# Fitting an antibody to the loops of a GFA family protein

A surface built largely from loops poses a mixed chemical problem: exposed backbone needs hydrogen-bond partners, nonpolar side chains need cover, and charges need suitable neighbors. This site on a GFA family protein from Pseudoroseicyclus tamaricis presented all three to an antibody Fv.

Target sequence: MGEAPALEGRCICGGAGWWLAERPQDATTCNCTFCRRFGVMMAYAEDGPGGTITGETRLYLWGPRAIALHLCPTCGSYLGWTEVARGGPRRFAANLRLALDPDSVADIPVQPFEGLVSFEDLPKRGQCLADLWA

Starting antibody: VH: EVQLVESGGGLVQPGGSLRLSCAASGFTLSEYTIHWVRQAPGKGLEWVASIFLGMSYRSYADSVKGRFTISADTSKNTAYLQMNSLRAEDTAVYYCARLYEDEDYGESKGAFEYWGQGTLVTVSS VL: DIQMTQSPSSLSASVGDRVTITCRASQSVEYGEVAWYQQKPGKAPKLLIYSDDKLQSGVPSRFSGSRSGTDFTLTISSLQPEDFATYYCQQEGDDVTYTFGQGTKVELK

Co-folded model of the target and the binder:
């Protein structure tokens, strides 16, 4: 019996989810085309040791096919992404909007990321995830 | 209608820096993967770097990691290659190219459909 | 890393000849489709074949591609004067890298 994960997420229908071994210090928002269109709030980990996407998902491979976007085939929820294999450790991203208990992530600070020009963190604006839900 | 125009090549000493530009027209740069591919004089083609602003993605060939940075300016529809710590073996014609994207659920066709005319970088003492 | 070994390095042929150029990938990978390019001196490469065997728009039907395992072939069924050029294969690997063969120069005999 393994340790309970620090966080779990679940899609609307319950058929897919994710887990994270550690509570993230920040939630990333980004202005790239995908992130703008989906309004994502992401946490990153090493796929496997740090967590992973669970259940059946439909993969969507856009652009250079560097990452696979995971969508629930039933309800359409966006779970996060996994890196396509590269040899060595692979990353995944969890969409924190899907946290099973929203109070468990509500006070995580938002870390804005500039994903079009500088590819670097922007100054934090003093917001947490709950400030962006409503 | 799709066009890619490279500029910024020239003669530079080893250890120097140069920035190449790839001006795109006929498509929105933030929705496609842009690559730099180089060709040393009399030699074959070598992929150098990729940028995909659709997902904030960048990647580099091992031969240039840590020395080159690919970037883009969406307001100018232009991609860039910042080349630092240049070496004689970086001498090449540098092409920018656009990935051929399969419209079948966004999968790439793994091929470079559009190419610019190239810009020459010469690294010599 | 995937390596593409292209053969022959050069060949001499006459107009009307059937020409065959081969690439071999060092390993089989998911998403390991091959593209073929034509390059004339002083010009950028031009895409001929993508996804192993699909003809790019505007490319004459005398060009064809095929795959057998990790072996990939470009065939020109009847060589024309404008076909004297250097040809490259290229593969997209599952590690999101792009590898070219070293090229095959097709020269007039």
């Amino acid at each position: 019996m393994g340790e309970a994960p620090a966080l779990e997420g679940r899609c609307i229908c319950g058929g897919a989810g994710w887990w994270l071994a550690e509570r993230p210090q920040d939630a990333t928002t980004c202005n790239c085309t995908f992130c703008r269109r989906f309004g994502v709030m992401m946490a990153y980990a090493e796929d496997g040791p740090g967590g992973t996407i669970t259940g059946e998902t439909r993969l969507y491979l856009w652009g250079p096919r560097a990452i696979a976007l995971h969508l629930c085939p039933t309800c359409g929820s966006y779970l996060g992404w996994t890196e396509v294999a590269r040899g060595g450790p692979r990353r995944f991203a969890a969409n924190l909007r899907l946290a099973l208990d929203p109070d468990s992530v509500a006070d995580i600070p938002v870390q804005p990321f500039e994903g079009l020009v500088s590819f670097e963190d922007l100054p934090k604006r003093g917001q947490c995830l709950a400030d962006l839900w409503a | 209608e799709v066009q890619l125009v490279e500029s910024g090549g020239g003669l530079v000493q080893p250890g120097g820096s140069l920035r190449l530009s790839c001006a795109a027209s006929g498509f929105t740069l933030s929705e496609y993967t842009i690559h730099w591919v180089r060709q040393a004089p009399g030699k074959g083609l070598e992929w150098v770097a990729s940028i995909f602003l659709g997902m904030s993605y960048r990647s580099y060939a091992d031969s240039v990691k840590g020395r080159f940075t690919i970037s883009a300016d969406t307001s100018k529809n232009t991609a860039y290659l910042q080349m630092n710590s240049l070496r004689a073996e970086d001498t090449a014609v540098y092409y920018c190219a656009r990935l051929y994207e399969d419209e079948d659920y966004g999968e790439s066709k793994g091929a470079f459909e559009y190419w610019g005319q190239g810009t020459l970088v010469t690294v010599s003492s | 890393d995937i390596q593409m070994t292209q053969s022959p390095s050069s060949l001499s042929a006459s107009v009307g000849d059937r020409v065959t150029i081969t690439c071999r990938a060092s390993q089989s990978v998911e998403y390991g489709e091959v593209a073929w390019y034509q390059q004339k001196p002083g010009k950028a490469p031009k895409l001929l074949i993508y996804s192993d065997d699909k003809l790019q728009s505007g490319v004459p039907s005398r060009f064809s591609g095929s795959r057998s395992g990790t072996d990939f072939t470009l065939t020109i069924s009847s060589l024309q004067p404008e076909d004297f050029a250097t040809y490259y294969c290229q593969q997209e690997g599952d590690d999101v890298t792009y590898t070219f063969g070293q090229g095959t120069k097709v020269e007039l005999k």

All structures and binding effects described here were predicted by a model, not measured in a laboratory. Residues are numbered sequentially along each chain, without an antibody numbering scheme.

At the start, CDR-H2 lay against target Phe34, Trp62, Ile67 and Phe119, while light Glu33 and Glu92 paired with target Arg65. Each round made substitutions in the best design so far, called the parent.

## Round 1

Heavy Gly106→His + light Asp94→Asn + light Tyr98→Arg changed peripheral residues. Gly106 had grazed target Tyr60, Trp62 and Gly63, while Asp94 brushed target Ala85 and Tyr98 target Pro64.

The predicted verdict on this variant was that it bound far worse, so the parent stayed. The model could not place it reliably, and such faint original contacts did not explain the loss.

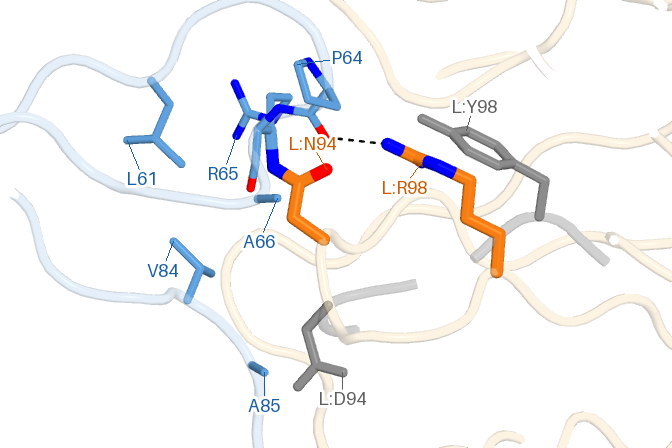
Light Asp94→Asn + Tyr98→Arg near target Pro64, Arg65 and Ala85, with old side chains gray, new ones orange and target residues blue. Dashes in these pictures mark polar contacts in a single prediction; the text goes by what most predictions agree on, which may be fewer bonds.

## Round 2

Next came heavy Ile51→Lys + heavy Phe52→Ile + light Glu33→Gly. Ile51 had rested on target Phe119, Phe52 had covered target Trp62, Gly63 and Pro64, and Glu33 had formed a salt bridge with target Arg65.

The computation gave much weaker binding, and the parent was kept. No dependable complex emerged. Disrupted nonpolar packing and lost charge pairing could each have contributed.

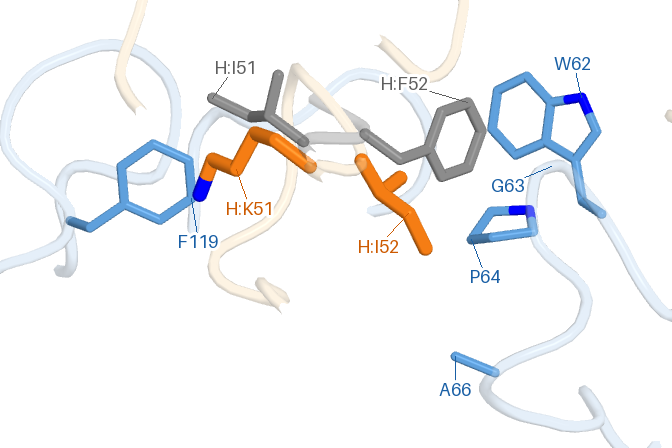
Heavy Phe52→Ile + Ile51→Lys, overlaid on the parent's pose beside target Trp62, Pro64 and Phe119.

## Round 3

In light Val34→Leu + Val96→Gly, the first valine had no lasting target contact, while the second had pressed against target Pro64, Ala66 and Arg86.

Once these were introduced, the antibody became a far tighter predicted binder and the new parent. Gly96 only skimmed target Pro64 and Ala66, but heavy Gly54 gained a backbone hydrogen bond with target Thr33, and light Glu92 and Asp94 settled against target Arg65 and Val84, respectively. Removing a branched side chain may have allowed closer seating, though neither substitution was tested alone.

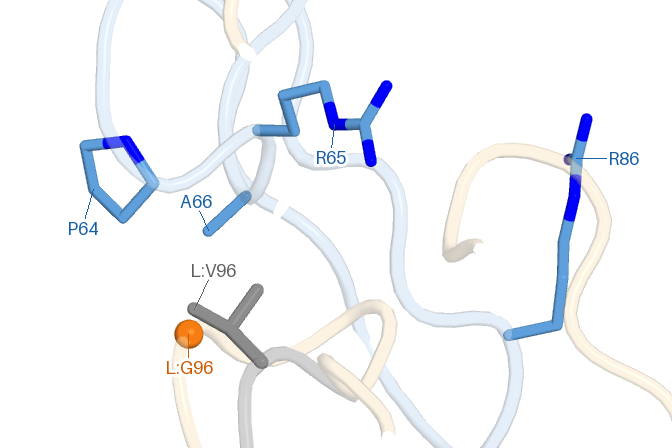
Light Val96→Gly beside target Pro64, Ala66 and Arg86.

## Round 4

Heavy Ser108→Gln lengthened a residue that had nestled against target Gly63 and Arg65, hydrogen-bonding to the Gly63 backbone and, through its own backbone, to Arg65.

Of the two designs, the better predicted binder was by far the parent, which remained. The variant had no trustworthy placement. Glutamine probably could not reproduce serine's short-range fit in these surroundings.

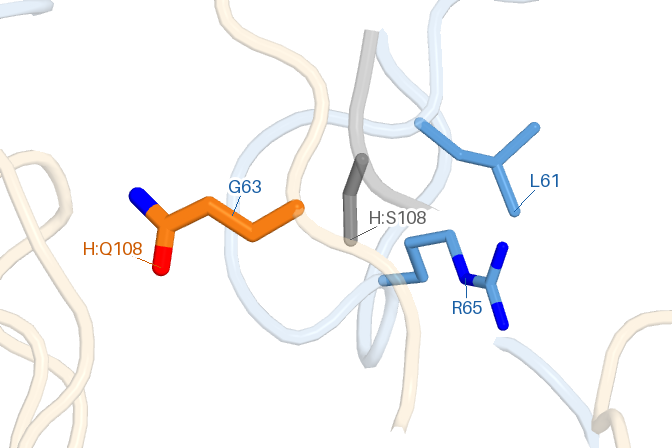
Heavy Ser108→Gln beside target Leu61, Gly63 and Arg65.

## Round 5

This round combined heavy Thr33→Val + Ser56→Ala + Glu101→Tyr. Heavy Thr33 had grazed target Gly63 and Pro64, and Glu101 target Trp62 and Gly63. Ser56 had touched target Gly115 and Phe119, hydrogen-bonding to the Gly115 backbone.

With these made, modelled binding went down, and the parent stood. Val33 packed against target Gly63 and Pro64, Ala56 met target Cys32 and Gly115, and Tyr101 brushed target Tyr60. Heavy Ser30 and Leu53 lost their hydrogen bonds to target Thr33, and heavy Glu31 its salt bridge to target Arg37. Here, the new packing may not have repaid those losses.

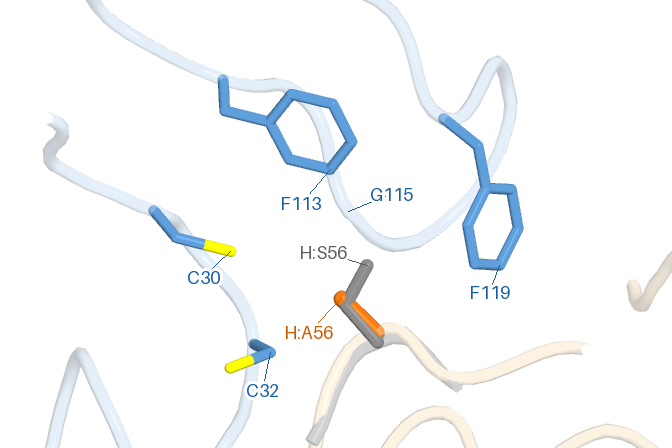
Heavy Ser56→Ala beside target Cys32, Gly115 and Phe119.

## Round 6

Heavy Thr33→Ile + Leu53→Met + Ser108→Tyr revisited both positions near target Gly63. It also replaced a leucine that had contacted target Leu116 and shared a backbone hydrogen bond with target Thr33.

The predicted binding outlook was strongly negative, so nothing was carried forward. The complex could not be modelled with confidence. Tyrosine may have been too bulky for serine's niche, but its effect could not be separated from the others.

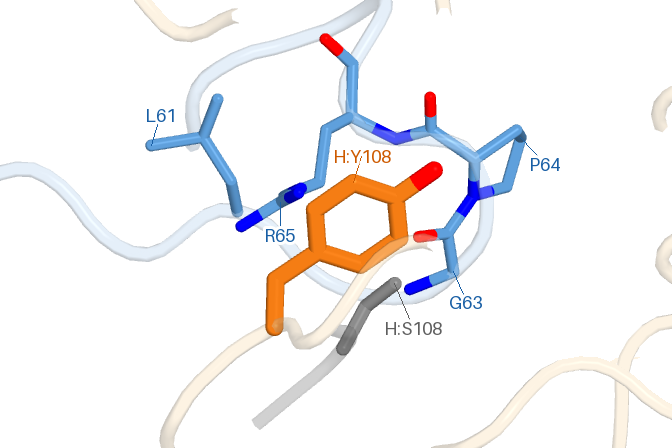
Heavy Ser108→Tyr, overlaid on the parent's pose near target Gly63, Pro64 and Arg65.

## Round 7

Heavy Ser56→Asp + light Gly32→Leu + light Gly93→Ala altered the serine beside target Gly115 and Phe119, along with two glycines lacking steady target contacts.

The upshot was a variant expected to bind far worse, and it was dropped. Its position on the target was uncertain. A carboxylate may have been unwelcome near a backbone carbonyl and an aromatic ring, or the light loops may have needed glycine's flexibility.

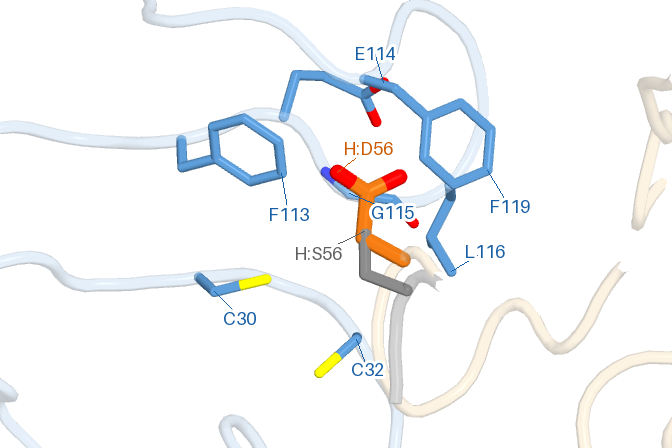
Heavy Ser56→Asp, overlaid on the parent's pose near target Glu114, Gly115 and Phe119.

## Round 8

Heavy Ser56→Ala + Ser108→Gln replaced the serines that had hydrogen-bonded to the target backbone at Gly115 and Gly63, respectively.

Computed binding for the pair was much weaker, leaving the parent in place. Ala56 lay against target Cys32 and Gly115, while Gln108 kept only the backbone bond to target Arg65. Heavy Ser30 and Tyr105 lost hydrogen bonds to target Thr33 and Tyr60, and light Glu92 stopped packing against Arg65. Given round 4, glutamine was the likelier cause.

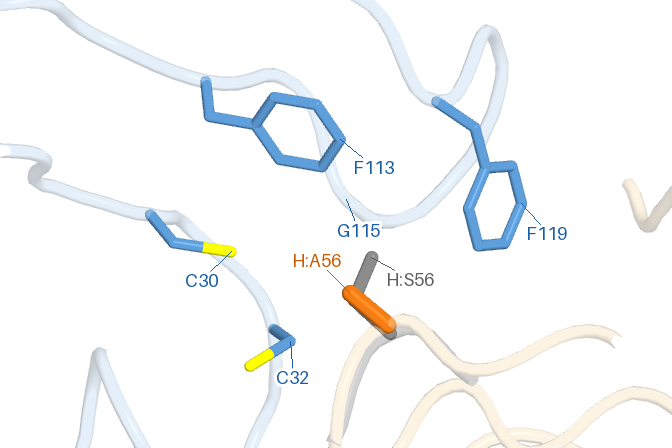
Heavy Ser56→Ala among target Cys32, Phe113, Gly115 and Phe119.

## Round 9

Light Glu33→Asp + Glu92→Asp shortened the acids salt-bridged to target Arg65. Glu92 had also leaned on that arginine and on target Pro64.

Once shortened, they left the antibody a far weaker predicted binder, and the parent was retained. No reliable arrangement was found. Aspartate keeps the charge but is one methylene shorter, so reach probably mattered at one or both positions.

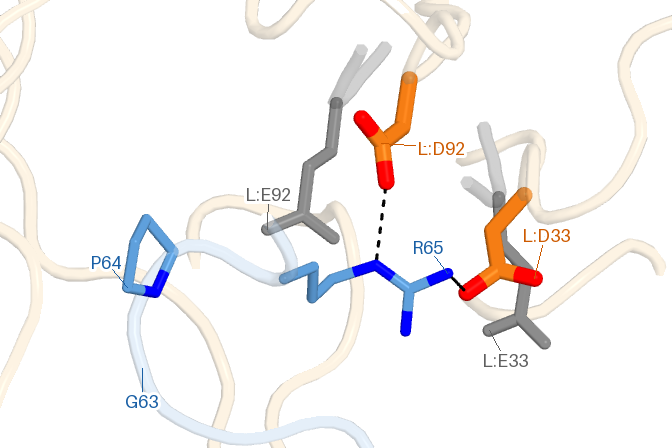
Light Glu92→Asp + Glu33→Asp near target Pro64 and Arg65.

## Round 10

Heavy Ser56→Ala was tried alone, removing the hydroxyl from a residue that had bonded to target Gly115 and touched Phe119.

Between parent and variant, neither was clearly the better predicted binder, so the parent continued. Alanine fitted against target Cys32, Gly115 and Phe119. The hydrogen bond appeared dispensable when a small side chain preserved the packing.

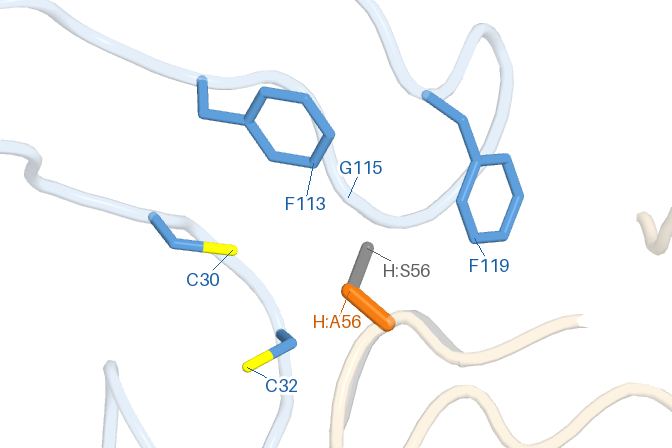
Heavy Ser56→Ala with target Cys30, Cys32, Gly115 and Phe119.

## Round 11

Heavy Thr33→Val + Ser108→Gln changed the threonine skimming target Gly63 and Pro64 and the serine bonded to target Gly63 and Arg65.

When both were made, predicted binding fell sharply, and the pair was discarded. Val33 sat more firmly on Gly63 and Pro64, but Gln108 scarcely reached Gly63 and Arg65. Heavy Leu99 lost its packing against Gly63, and heavy Ser30 its bond to target Thr33. Glutamine again seemed to fit this version of CDR-H3 poorly.

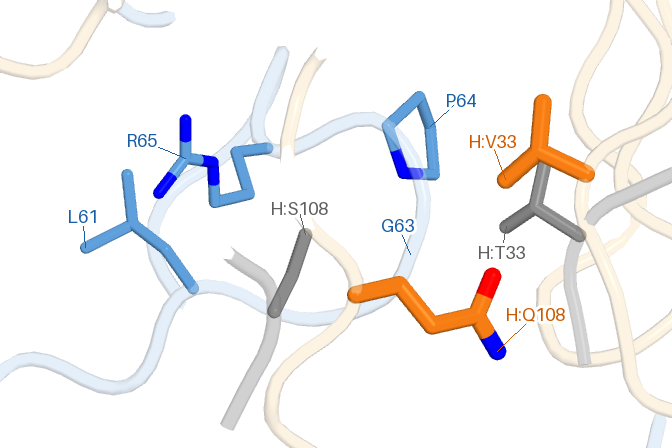
Heavy Ser108→Gln + Thr33→Val near target Gly63, Pro64 and Arg65.

## Round 12

Heavy Ser56→Ala + Leu99→Asp + Ser108→Gln replaced the serines bonded to target Gly115 and Gly63, plus a leucine that had rested on Gly63.

The computed binding outlook was positive, and this variant became the parent. Ala56 met target Cys32 and Gly115, and Gln108 packed against Gly63 while keeping the backbone bond to Arg65. Asp99 made no persistent target contact. The links from heavy Ser30 and Leu53 to target Thr33, and from heavy Glu31 to target Arg37, disappeared.

Only Leu99→Asp distinguished this design from round 8, so it made the difference in that background. It may have made room for glutamine or reshaped the loop, though the contacts alone did not explain the gain.

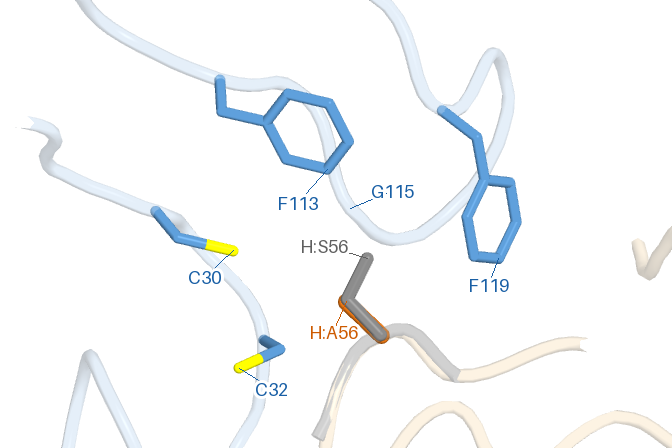
Heavy Ser56→Ala near target Cys32, Phe113 and Gly115.

## Round 13

In heavy Ile51→Asn + Leu53→Gly + Gln108→Ile, the first two residues had covered target Phe119, with Leu53 also reaching Leu116. Gln108 had engaged target Gly63 and Arg65.

The prediction for this variant was far worse binding, and the parent held. No convincing complex formed in the model. Stripping nonpolar cover from Phe119 was a plausible cause, as was putting a branched residue at heavy position 108.

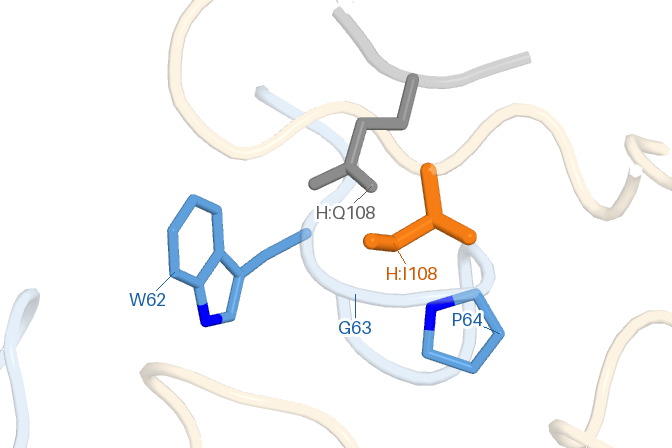
Heavy Gln108→Ile beside target Trp62, Gly63 and Pro64.

## Round 14

Heavy Glu101→Tyr replaced an acid that had no stable target contact in this parent.

The computation returned tighter binding, and the substitution was kept. Tyr101 only brushed target Trp62, but heavy Gly106 and Glu107 gained hydrogen bonds to target Tyr60 and Leu61. Heavy Tyr57 reached target Ile67, while heavy Met55 left target Phe34. The benefit was probably indirect and may have depended on context, since the same substitution belonged to the losing combination in round 5.

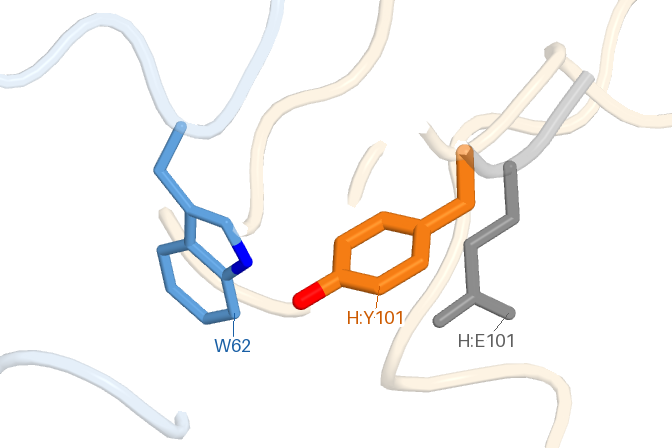
Heavy Glu101→Tyr beside target Trp62.

## What the predictions favored

The best design came from round 14 and was predicted to bind far better than the start. It carried light Val34→Leu + Val96→Gly and heavy Ser56→Ala + Leu99→Asp + Glu101→Tyr + Ser108→Gln.

Final antibody: VH: EVQLVESGGGLVQPGGSLRLSCAASGFTLSEYTIHWVRQAPGKGLEWVASIFLGMAYRSYADSVKGRFTISADTSKNTAYLQMNSLRAEDTAVYYCARDYYDEDYGEQKGAFEYWGQGTLVTVSS VL: DIQMTQSPSSLSASVGDRVTITCRASQSVEYGELAWYQQKPGKAPKLLIYSDDKLQSGVPSRFSGSRSGTDFTLTISSLQPEDFATYYCQQEGDDGTYTFGQGTKVELK

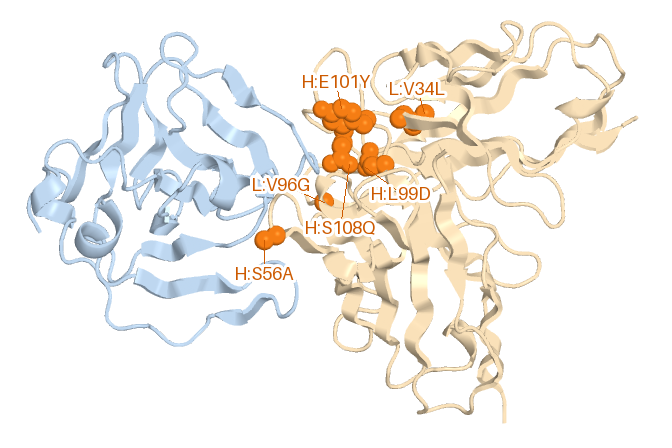
The final complex, with the target pale blue, the antibody pale orange and side chains that differ from the start as orange spheres.

The predictions favored a largely nonpolar CDR-H2. Heavy Ile51 and Leu53 covered target Phe119, while heavy Phe52, Met55 and Tyr57 spread over target Trp62, Pro64 and Ile67. Heavy Gly54 bonded to the backbone of target Thr33 and Phe34, and heavy position 56 accepted either serine or alanine, both small and neutral.

Along target Tyr60 to Arg65, they favored hydrogen bonds from heavy residues 106 to 108, apparently helped by tyrosine at heavy 101. Glutamine at heavy 108 succeeded only alongside heavy Asp99. In the light chain, they favored Gly96 together with Leu34, and glutamates over aspartates at 33 and 92, although the final interface showed Glu92 packing and hydrogen-bonding with target Arg65 in place of the earlier salt bridges.

The predictions argued against combinations that stripped nonpolar side chains from CDR-H2, added charge there, or shortened the light-chain acids, and against enlarging heavy 108 while heavy Leu99 remained.